# Substitutions in a minibinder against a DUF6389 family protein

The target was a DUF6389 family protein from Microbacteriaceae: MDHTEYQSAVLTVLDGATTASSACVAAIHRATVNAGADVLIEVFVDQDVEGPFSVWVRFEGDHAVALDRELGDERELFSVIWGEEGWEPPVPPRPAGWSRQRLTEAIVAAVAAWVGPLIPAGTPAVHWEVAPHDGIVDGIAVGPVTA

The starting binder was a helical miniprotein of 76 residues: MSEEERKYEAISEETFEELLEALLELMGNGAGYLESFNYAKEKTGLSLKYANKLFKKVRRAAYYVQRLRREAEEAQ

In silico complex, binder last:
Amino acid sequence: MDHTEYQSAVLTVLDGATTASSACVAAIHRATVNAGADVLIEVFVDQDVEGPFSVWVRFEGDHAVALDRELGDERELFSVIWGEEGWEPPVPPRPAGWSRQRLTEAIVAAVAAWVGPLIPAGTPAVHWEVAPHDGIVDGIAVGPVTA
Amino acid sequence: MSEEERKYEAISEETFEELLEALLELMGNGAGYLESFNYAKEKTGLSLKYANKLFKKVRRAAYYVQRLRREAEEAQ
Repeated sequence: MDHTEYQSAVLTVLDGATTASSACVAAIHRATVNAGADVLIEVFVDQDVEGPFSVWVRFEGDHAVALDRELGDERELFSVIWGEEGWEPPVPPRPAGWSRQRLTEAIVAAVAAWVGPLIPAGTPAVHWEVAPHDGIVDGIAVGPVTA
Repeated sequence: MSEEERKYEAISEETFEELLEALLELMGNGAGYLESFNYAKEKTGLSLKYANKLFKKVRRAAYYVQRLRREAEEAQ
């Protein structure tokens, strides 16, 4: 499976969570508009070769701790759990020969492509970024940008 | 509230800190998601549904602790 095929498969999995995650993104967006806080969308890719990951929001800036507490569980945009028939939702396995770095890069790119359209337009200029939890690859800026 | 849900609440409250410490050690030794999850499920005796509910919370806390430790080291 090449990079494009894997990233598209991950995006398809993420699309299954869009309705619930859109509500969470809307709540996060309202919180950042009110406080002027930057948004870091963290991607947690485990060491497992099967490629489970989760996506969680952290705020940055003067009000970050209070916003993290206020939003609580609404900051979790996506997760994979181990269910009766395996991973729920099913995730594409890590392609043969891929490093964890390559896997993380593809997942971060898929998350960025997924979440960007969910962020409401017309927001004040705050920074939204999708990045791996551990910094193994660079983050990707997402969301609206004002002049 | 079901009897299983009540059992979950009691076990969750009683074991959370012990599981967090164990998970941090496992992750530090290179354990992946499934090894860590199986440990938590066996330790608590919870059904698959409730073991997942508990493990998600413990794992999120573990990632938070790891980040705070990393940030504290960088601030020195």

The site combined target strands bearing Phe44 and Trp56 with three loop regions: an acidic stretch around Asp46, a segment carrying Trp82 and Trp87, and the loop at His133. From helix 3 of the binder, Tyr33, Leu34 and Phe37 met the acidic stretch and the loop tryptophans. Helix 4 ran across the site, from Leu48 against target Glu84 to Tyr63 against target Phe44 and His133.

All structures and binding outcomes here were computed, and none was measured. Each round was built on and compared with the reference, the best design up to that point.

## Round 1: Leu34Lys

Leu34Lys greatly improved the modelled interface and became the reference. Like leucine, lysine lay against target Trp82 and Trp87, but it added a salt bridge to Glu50 and a backbone hydrogen bond to Asp48. Its hydrocarbon stem and charged tip probably suited a spot where aromatic rings adjoined acids. Nearby, binder Ala31 gained a backbone hydrogen bond to target Gln47.

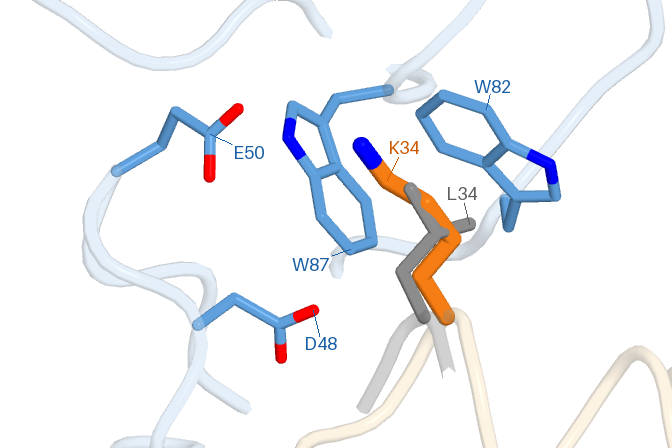
Leu34Lys, with the old side chain in gray, the new in orange, and target Asp48, Glu50, Trp82 and Trp87 in blue. The close-ups each come from a single predicted structure, whose polar contacts are dashed; the description keeps to bonds found in a majority of the models.

## Round 2: Tyr33Trp

With Tyr33Trp the modelled interface deteriorated, so tyrosine stayed. The larger ring reached target Phe44, Pro52 and Phe53 but left Ile81 and Trp82. Target Asp46 also lost its salt bridge to binder Arg59 and its hydrogen bond to binder Tyr63. The indole may have fitted poorly among these particular neighbours.

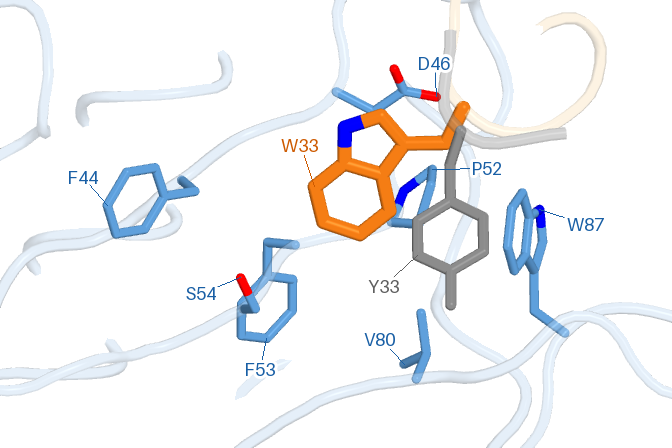
Tyr33Trp among target Phe44, Asp46, Pro52, Phe53 and Trp87.

## Round 3: Lys34Gln

Lys34Gln caused a large deterioration in the modelled interface and was dropped. Glutamine still touched both target tryptophans but lost the links to Glu50 and Asp48, suggesting that lysine's advantage lay in its charge.

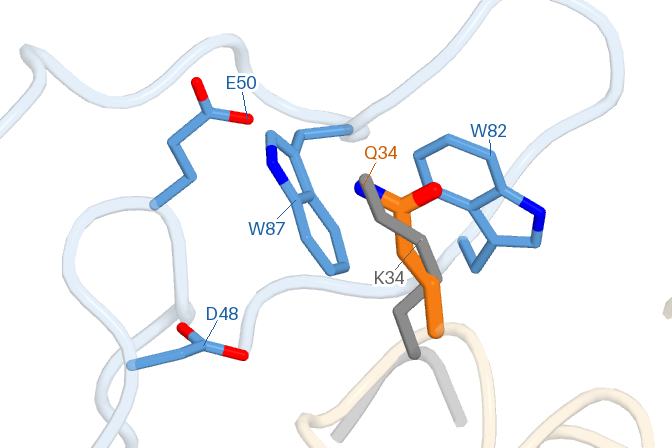
Lys34Gln beside target Asp48, Glu50, Trp82 and Trp87.

## Round 4: Gly32Ala + Arg60Lys

After Gly32Ala + Arg60Lys, the modelled interface deteriorated sharply, and neither was kept. Gly32, in the binder loop before helix 3, had only grazed target Gln47 and Asp48, while Arg60 in helix 4 had rested on target Trp56. The variant could not be placed reliably, leaving no contacts to explain the loss or apportion it.

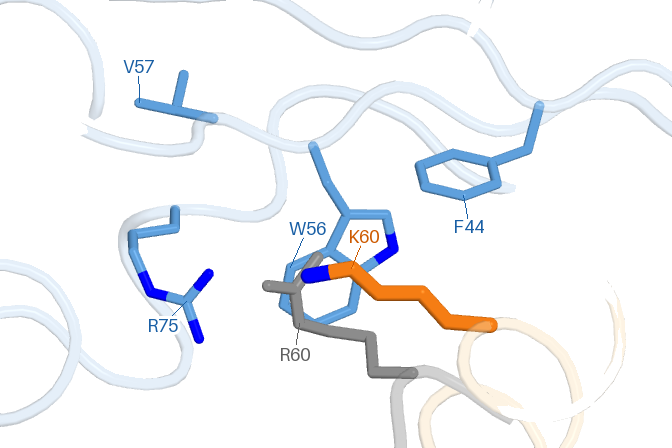
Arg60Lys with target Phe44, Trp56, Val57 and Arg75.

## Round 5: Arg67Gln

The modelled interface deteriorated greatly with Arg67Gln, and the reference stood. Late in helix 4, arginine had paired with target Glu42 and leaned on Arg58 despite their like charges. Glutamine merely brushed target His133 and Asp134. Binder Tyr64 picked up target Glu42 and Phe44, apparently without making up for arginine's reach and charge.

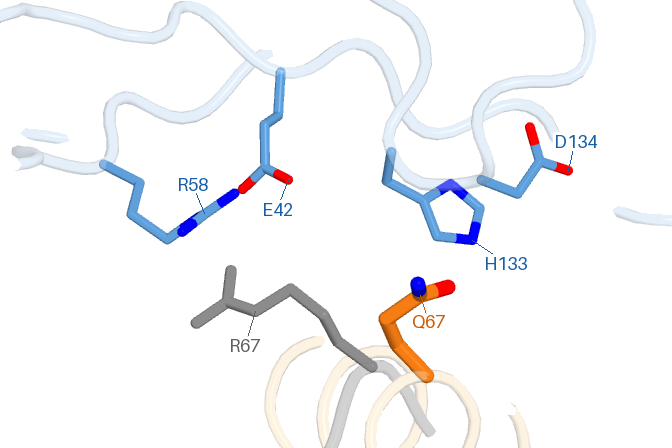
Arg67Gln near target Glu42, Arg58, His133 and Asp134.

## Round 6: Arg60Val

Arg60Val left the modelled interface essentially unchanged and was not adopted. Valine preserved the contact with target Trp56 and removed a positive charge near target Arg75. Arginine thus seemed dispensable here, although relieving that repulsion brought no net gain.

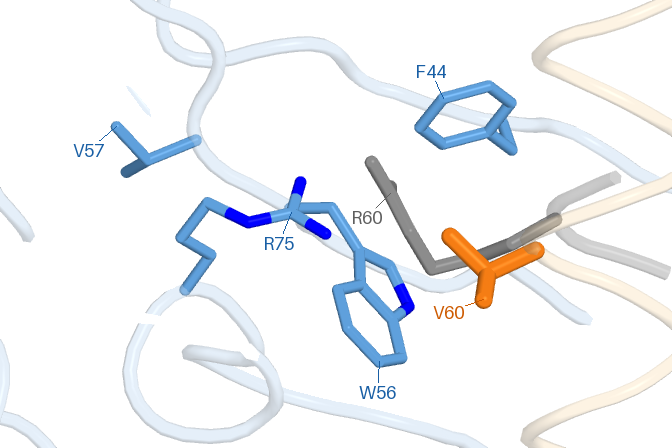
Arg60Val facing target Phe44, Trp56, Val57 and Arg75.

## Round 7: Tyr33Ile + Lys34Phe

Tyr33Ile + Lys34Phe made the modelled interface deteriorate severely and was discarded. No dependable binding arrangement emerged. The pair removed both a ring that had lain against the target's loops and the charge that had paired with its Glu50, and either loss could have mattered.

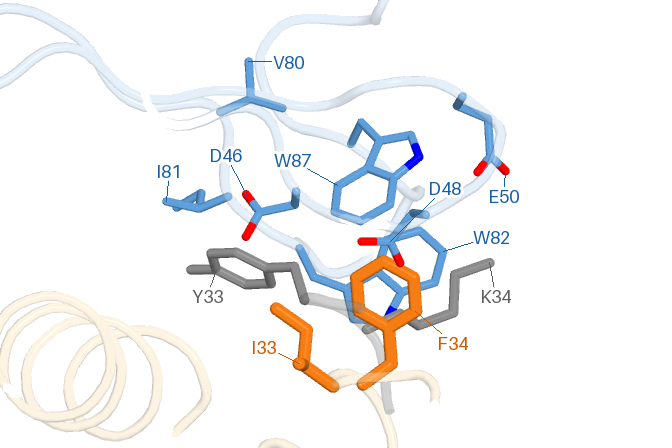
Tyr33Ile + Lys34Phe laid onto the reference pose, with target Asp46, Asp48, Glu50, Trp82 and Trp87.

## Round 8: Arg60Met

With Arg60Met the modelled interface improved, giving a new reference. Methionine held on to target Trp56, added Phe44 and brought no charge near Arg75. Since valine had also removed the charge, the likelier benefit was a longer, flexible nonpolar chain that spanned both rings.

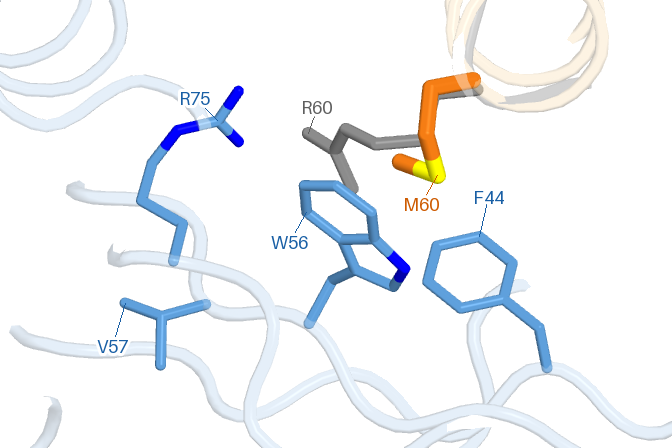
Arg60Met with target Phe44, Trp56, Val57 and Arg75.

## Round 9: Tyr33Trp + Leu48Arg

Under Tyr33Trp + Leu48Arg the modelled interface held about level, and the reference was retained. Tryptophan again spread toward target Phe44, Pro52 and Phe53, while binder Tyr63 lost its hydrogen bond to target Asp46. Arginine kept leucine's contacts with target Gly83 and Glu84, adding a salt bridge to Glu84 and a hydrogen bond to the Trp82 backbone. Gains and losses may have cancelled.

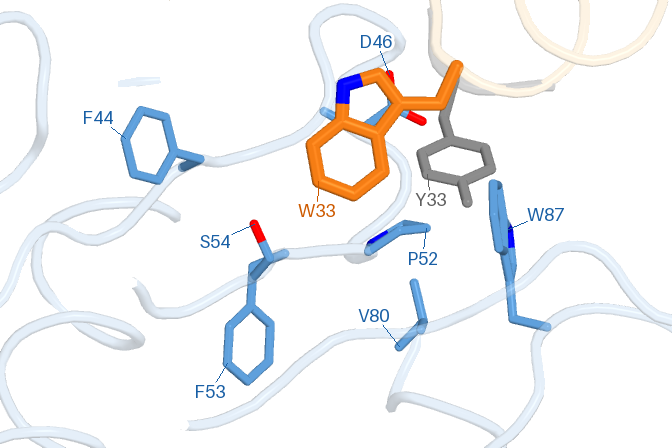
Tyr33Trp with target Phe44, Asp46, Pro52, Phe53, Val80 and Trp87.

## Round 10: Lys34Leu + Arg59Gln

Lys34Leu + Arg59Gln led the modelled interface to deteriorate and was set aside. Two salt bridges to the target's acidic loop disappeared: leucine could not pair with Glu50, and glutamine, in helix 4, let go of Asp46 without finding another partner. Given round 1, the return to leucine could have been enough to explain the decline.

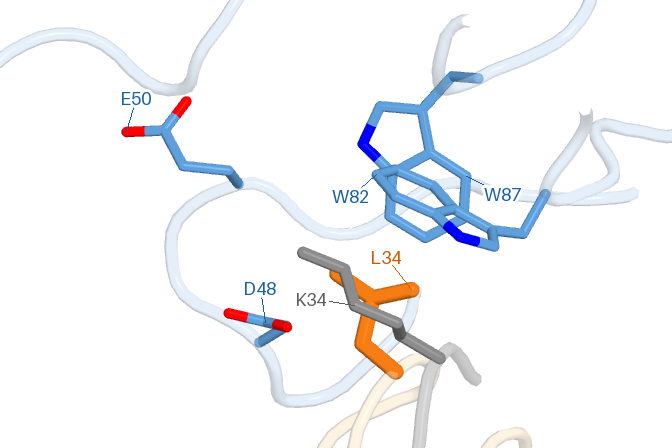
Lys34Leu beside target Asp48, Glu50, Trp82 and Trp87.

## Round 11: Leu48Ile + Arg67Lys

The modelled interface deteriorated with Leu48Ile + Arg67Lys, so neither went forward. Isoleucine touched target Gly83 and Glu84 as leucine had. In this reference, binder Arg67 showed no bridge to target Glu42 but still lay against Arg58, and lysine lost that contact while keeping the repulsion. Flat guanidinium groups can stack, which might have favored arginine, though the two substitutions were not separated.

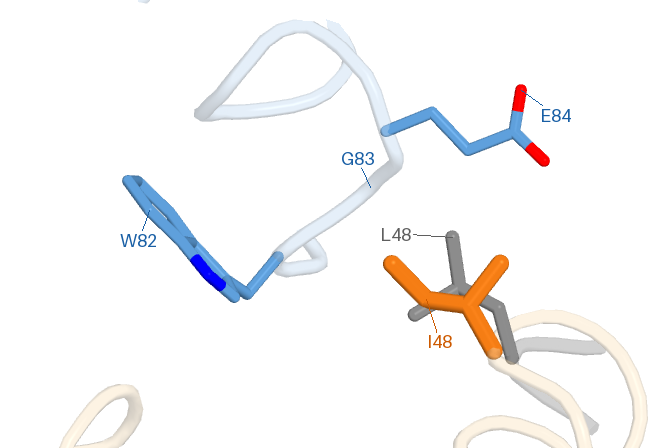
Leu48Ile next to target Trp82, Gly83 and Glu84.

## Round 12: Tyr33Trp

Tyr33Trp, now alone on the Met60 reference, produced a steep deterioration in the modelled interface and was rejected. The indole touched only target Asp46 and Trp87, giving up tyrosine's contacts with Ile81, Trp82 and Asp48. Round 9 differed only by Leu48Arg, so that arginine had apparently compensated for the tryptophan.

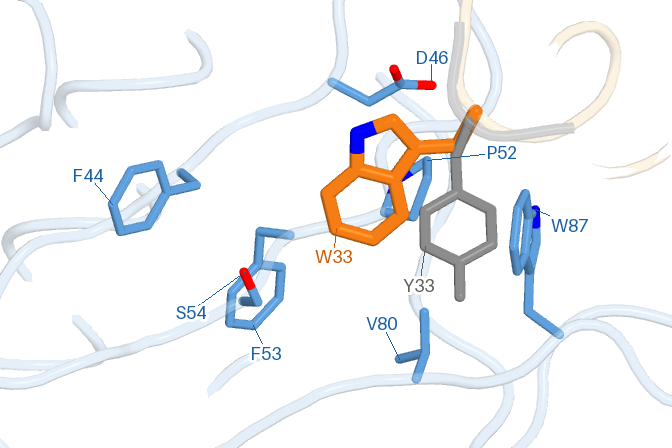
Tyr33Trp near target Phe44, Asp46, Pro52 and Trp87.

## Round 13: Lys34Tyr + Leu48His

On introducing Lys34Tyr + Leu48His, the modelled interface deteriorated heavily, and the reference stayed. Tyrosine met target Trp82 and Trp87 but lost Glu50 and Asp48, whereas histidine kept leucine's contacts and added a hydrogen bond to the target Trp82 backbone. By analogy with round 3, the missing lysine charge was the likelier cause, though histidine could not be cleared.

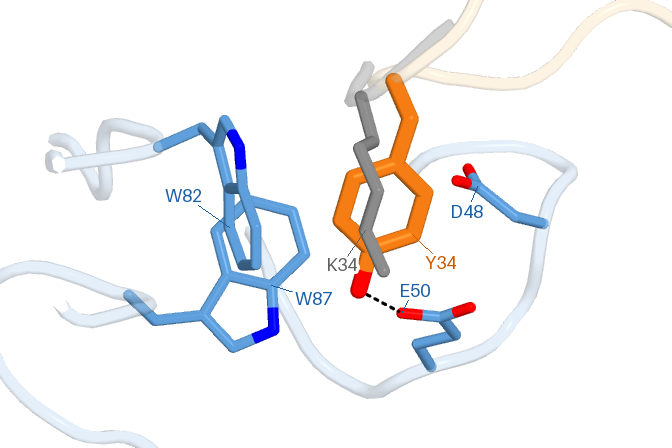
Lys34Tyr with target Asp48, Glu50, Trp82 and Trp87.

## Round 14: Ala31Gln + Arg59Phe

Ala31Gln + Arg59Phe brought a major deterioration of the modelled interface and was not kept. Binder Ala31 had made a backbone hydrogen bond to target Gln47, and Arg59 a salt bridge to target Asp46. Added bulk beside the acidic loop may have interfered, but the variant's placement was too uncertain to tell.

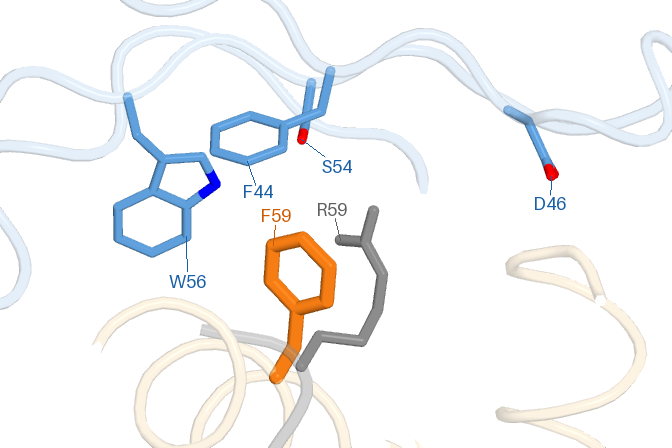
Arg59Phe with target Phe44, Asp46, Ser54 and Trp56.

## Round 15: Tyr33Trp + Arg59Gln

Together, Tyr33Trp + Arg59Gln improved the modelled interface and became the reference. Tryptophan settled among target Phe44, Asp46, Pro52, Phe53, Ser54, Val80 and Trp87, with a backbone hydrogen bond to Asp46. Binder Tyr63 and Arg70 gained hydrogen bonds to target His133. In exchange, Tyr63 lost its bond to target Asp46, and Lys34 lost target Asp48 and Trp87.

Binder Gln59 gave up arginine's salt bridge and made no lasting contact, yet it was the only difference from round 12. Arginine and the indole had plausibly competed for room around target Asp46.

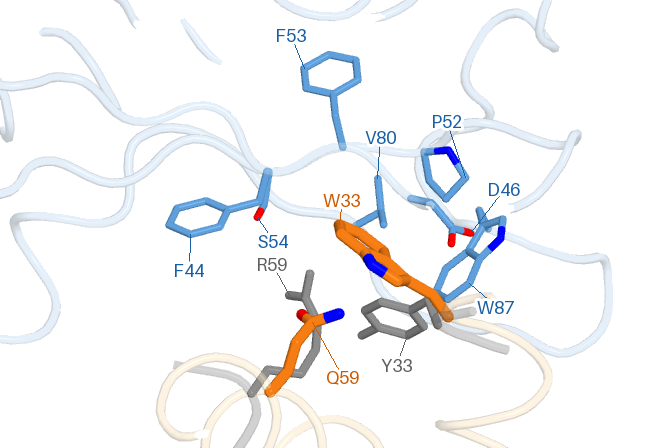
Tyr33Trp + Arg59Gln with target Phe44, Asp46, Pro52, Phe53, Ser54, Val80 and Trp87.

## Round 16: Gln66Asn

Gln66Asn made no appreciable difference to the modelled interface, and glutamine remained. This helix 4 residue had only skimmed target His133, and the shorter asparagine had no stable partner. Binder Arg70 lost contacts with that histidine while Arg67 gained one, suggesting an adaptable rim.

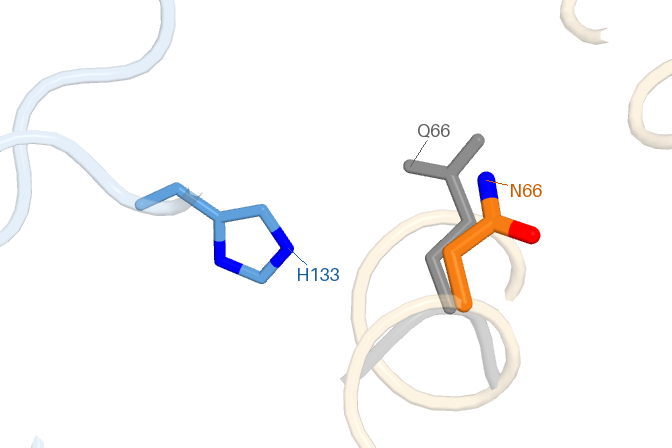
Gln66Asn beside target His133.

## Round 17: Ala31Asn + Trp33Lys

With Ala31Asn + Trp33Lys the modelled interface deteriorated drastically, and both were dropped. Lysine formed a salt bridge to target Asp46 and a hydrogen bond to the Pro52 backbone, but abandoned Phe44, Phe53, Ser54 and Val80. Binder positions 27 and 31 both lost their backbone hydrogen bonds to target Gln47. The new charge pair seemingly could not repay these combined losses.

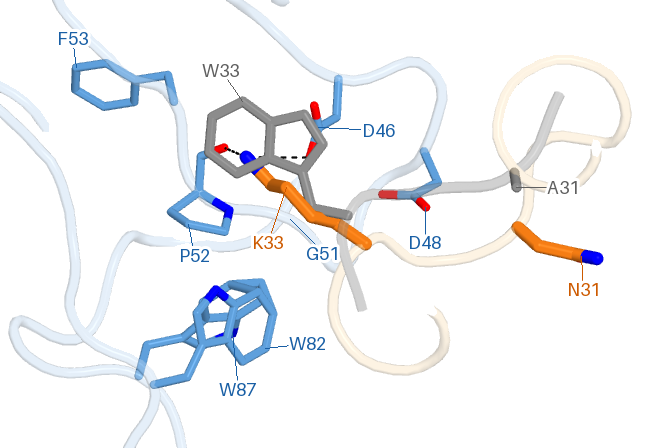
Ala31Asn + Trp33Lys with target Asp46, Asp48, Pro52, Trp82 and Trp87.

## Final design: Tyr33Trp + Leu34Lys + Arg59Gln + Arg60Met

The best design came from round 15, with a confidently modelled interface that had improved greatly over the start: MSEEERKYEAISEETFEELLEALLELMGNGAGWKESFNYAKEKTGLSLKYANKLFKKVQMAAYYVQRLRREAEEAQ

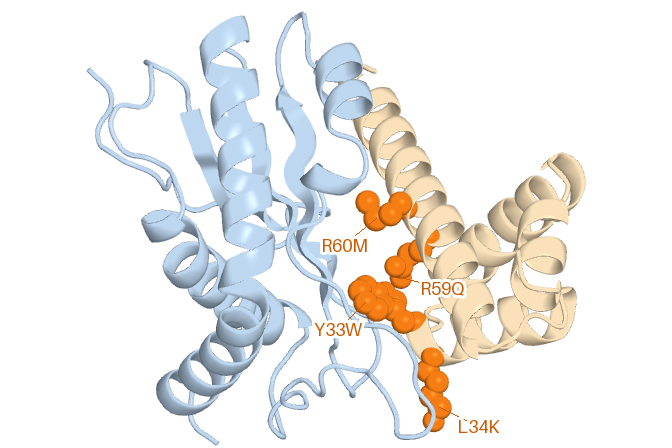
The final complex, with the target in pale blue, the binder in pale orange, and side chains that differ from the start as orange spheres.

## What this target wants from a binder

The predictions favored covering the target's aromatic residues while placing a positive charge beside its acidic loop. In binder helix 3, that meant an aromatic ring at 33 and lysine at 34. Tryptophan surpassed tyrosine at 33 only when glutamine replaced Arg59. Every variant that gave up Lys34 fared worse, although its only clear contact in the final model was with target Trp82, so the Glu50 bridge may not have been the whole explanation.

In helix 4, the predictions favored a long nonpolar side chain at 60, where methionine spanned target Phe44 and Trp56, and arginine at 67. Leucine served at 48, and arginine there helped in one Trp33 background. Binder Phe37, Asn52, Lys56, Tyr63 and Arg70 also carried the interface but were never varied.

The choices to avoid in these models were a neutral residue at binder position 34, Trp33 added alone beside Arg59, and replacement of Arg67. Enlarging loop residues 31 or 32, or removing the ring at 33, also accompanied large predicted losses, though always alongside a second substitution.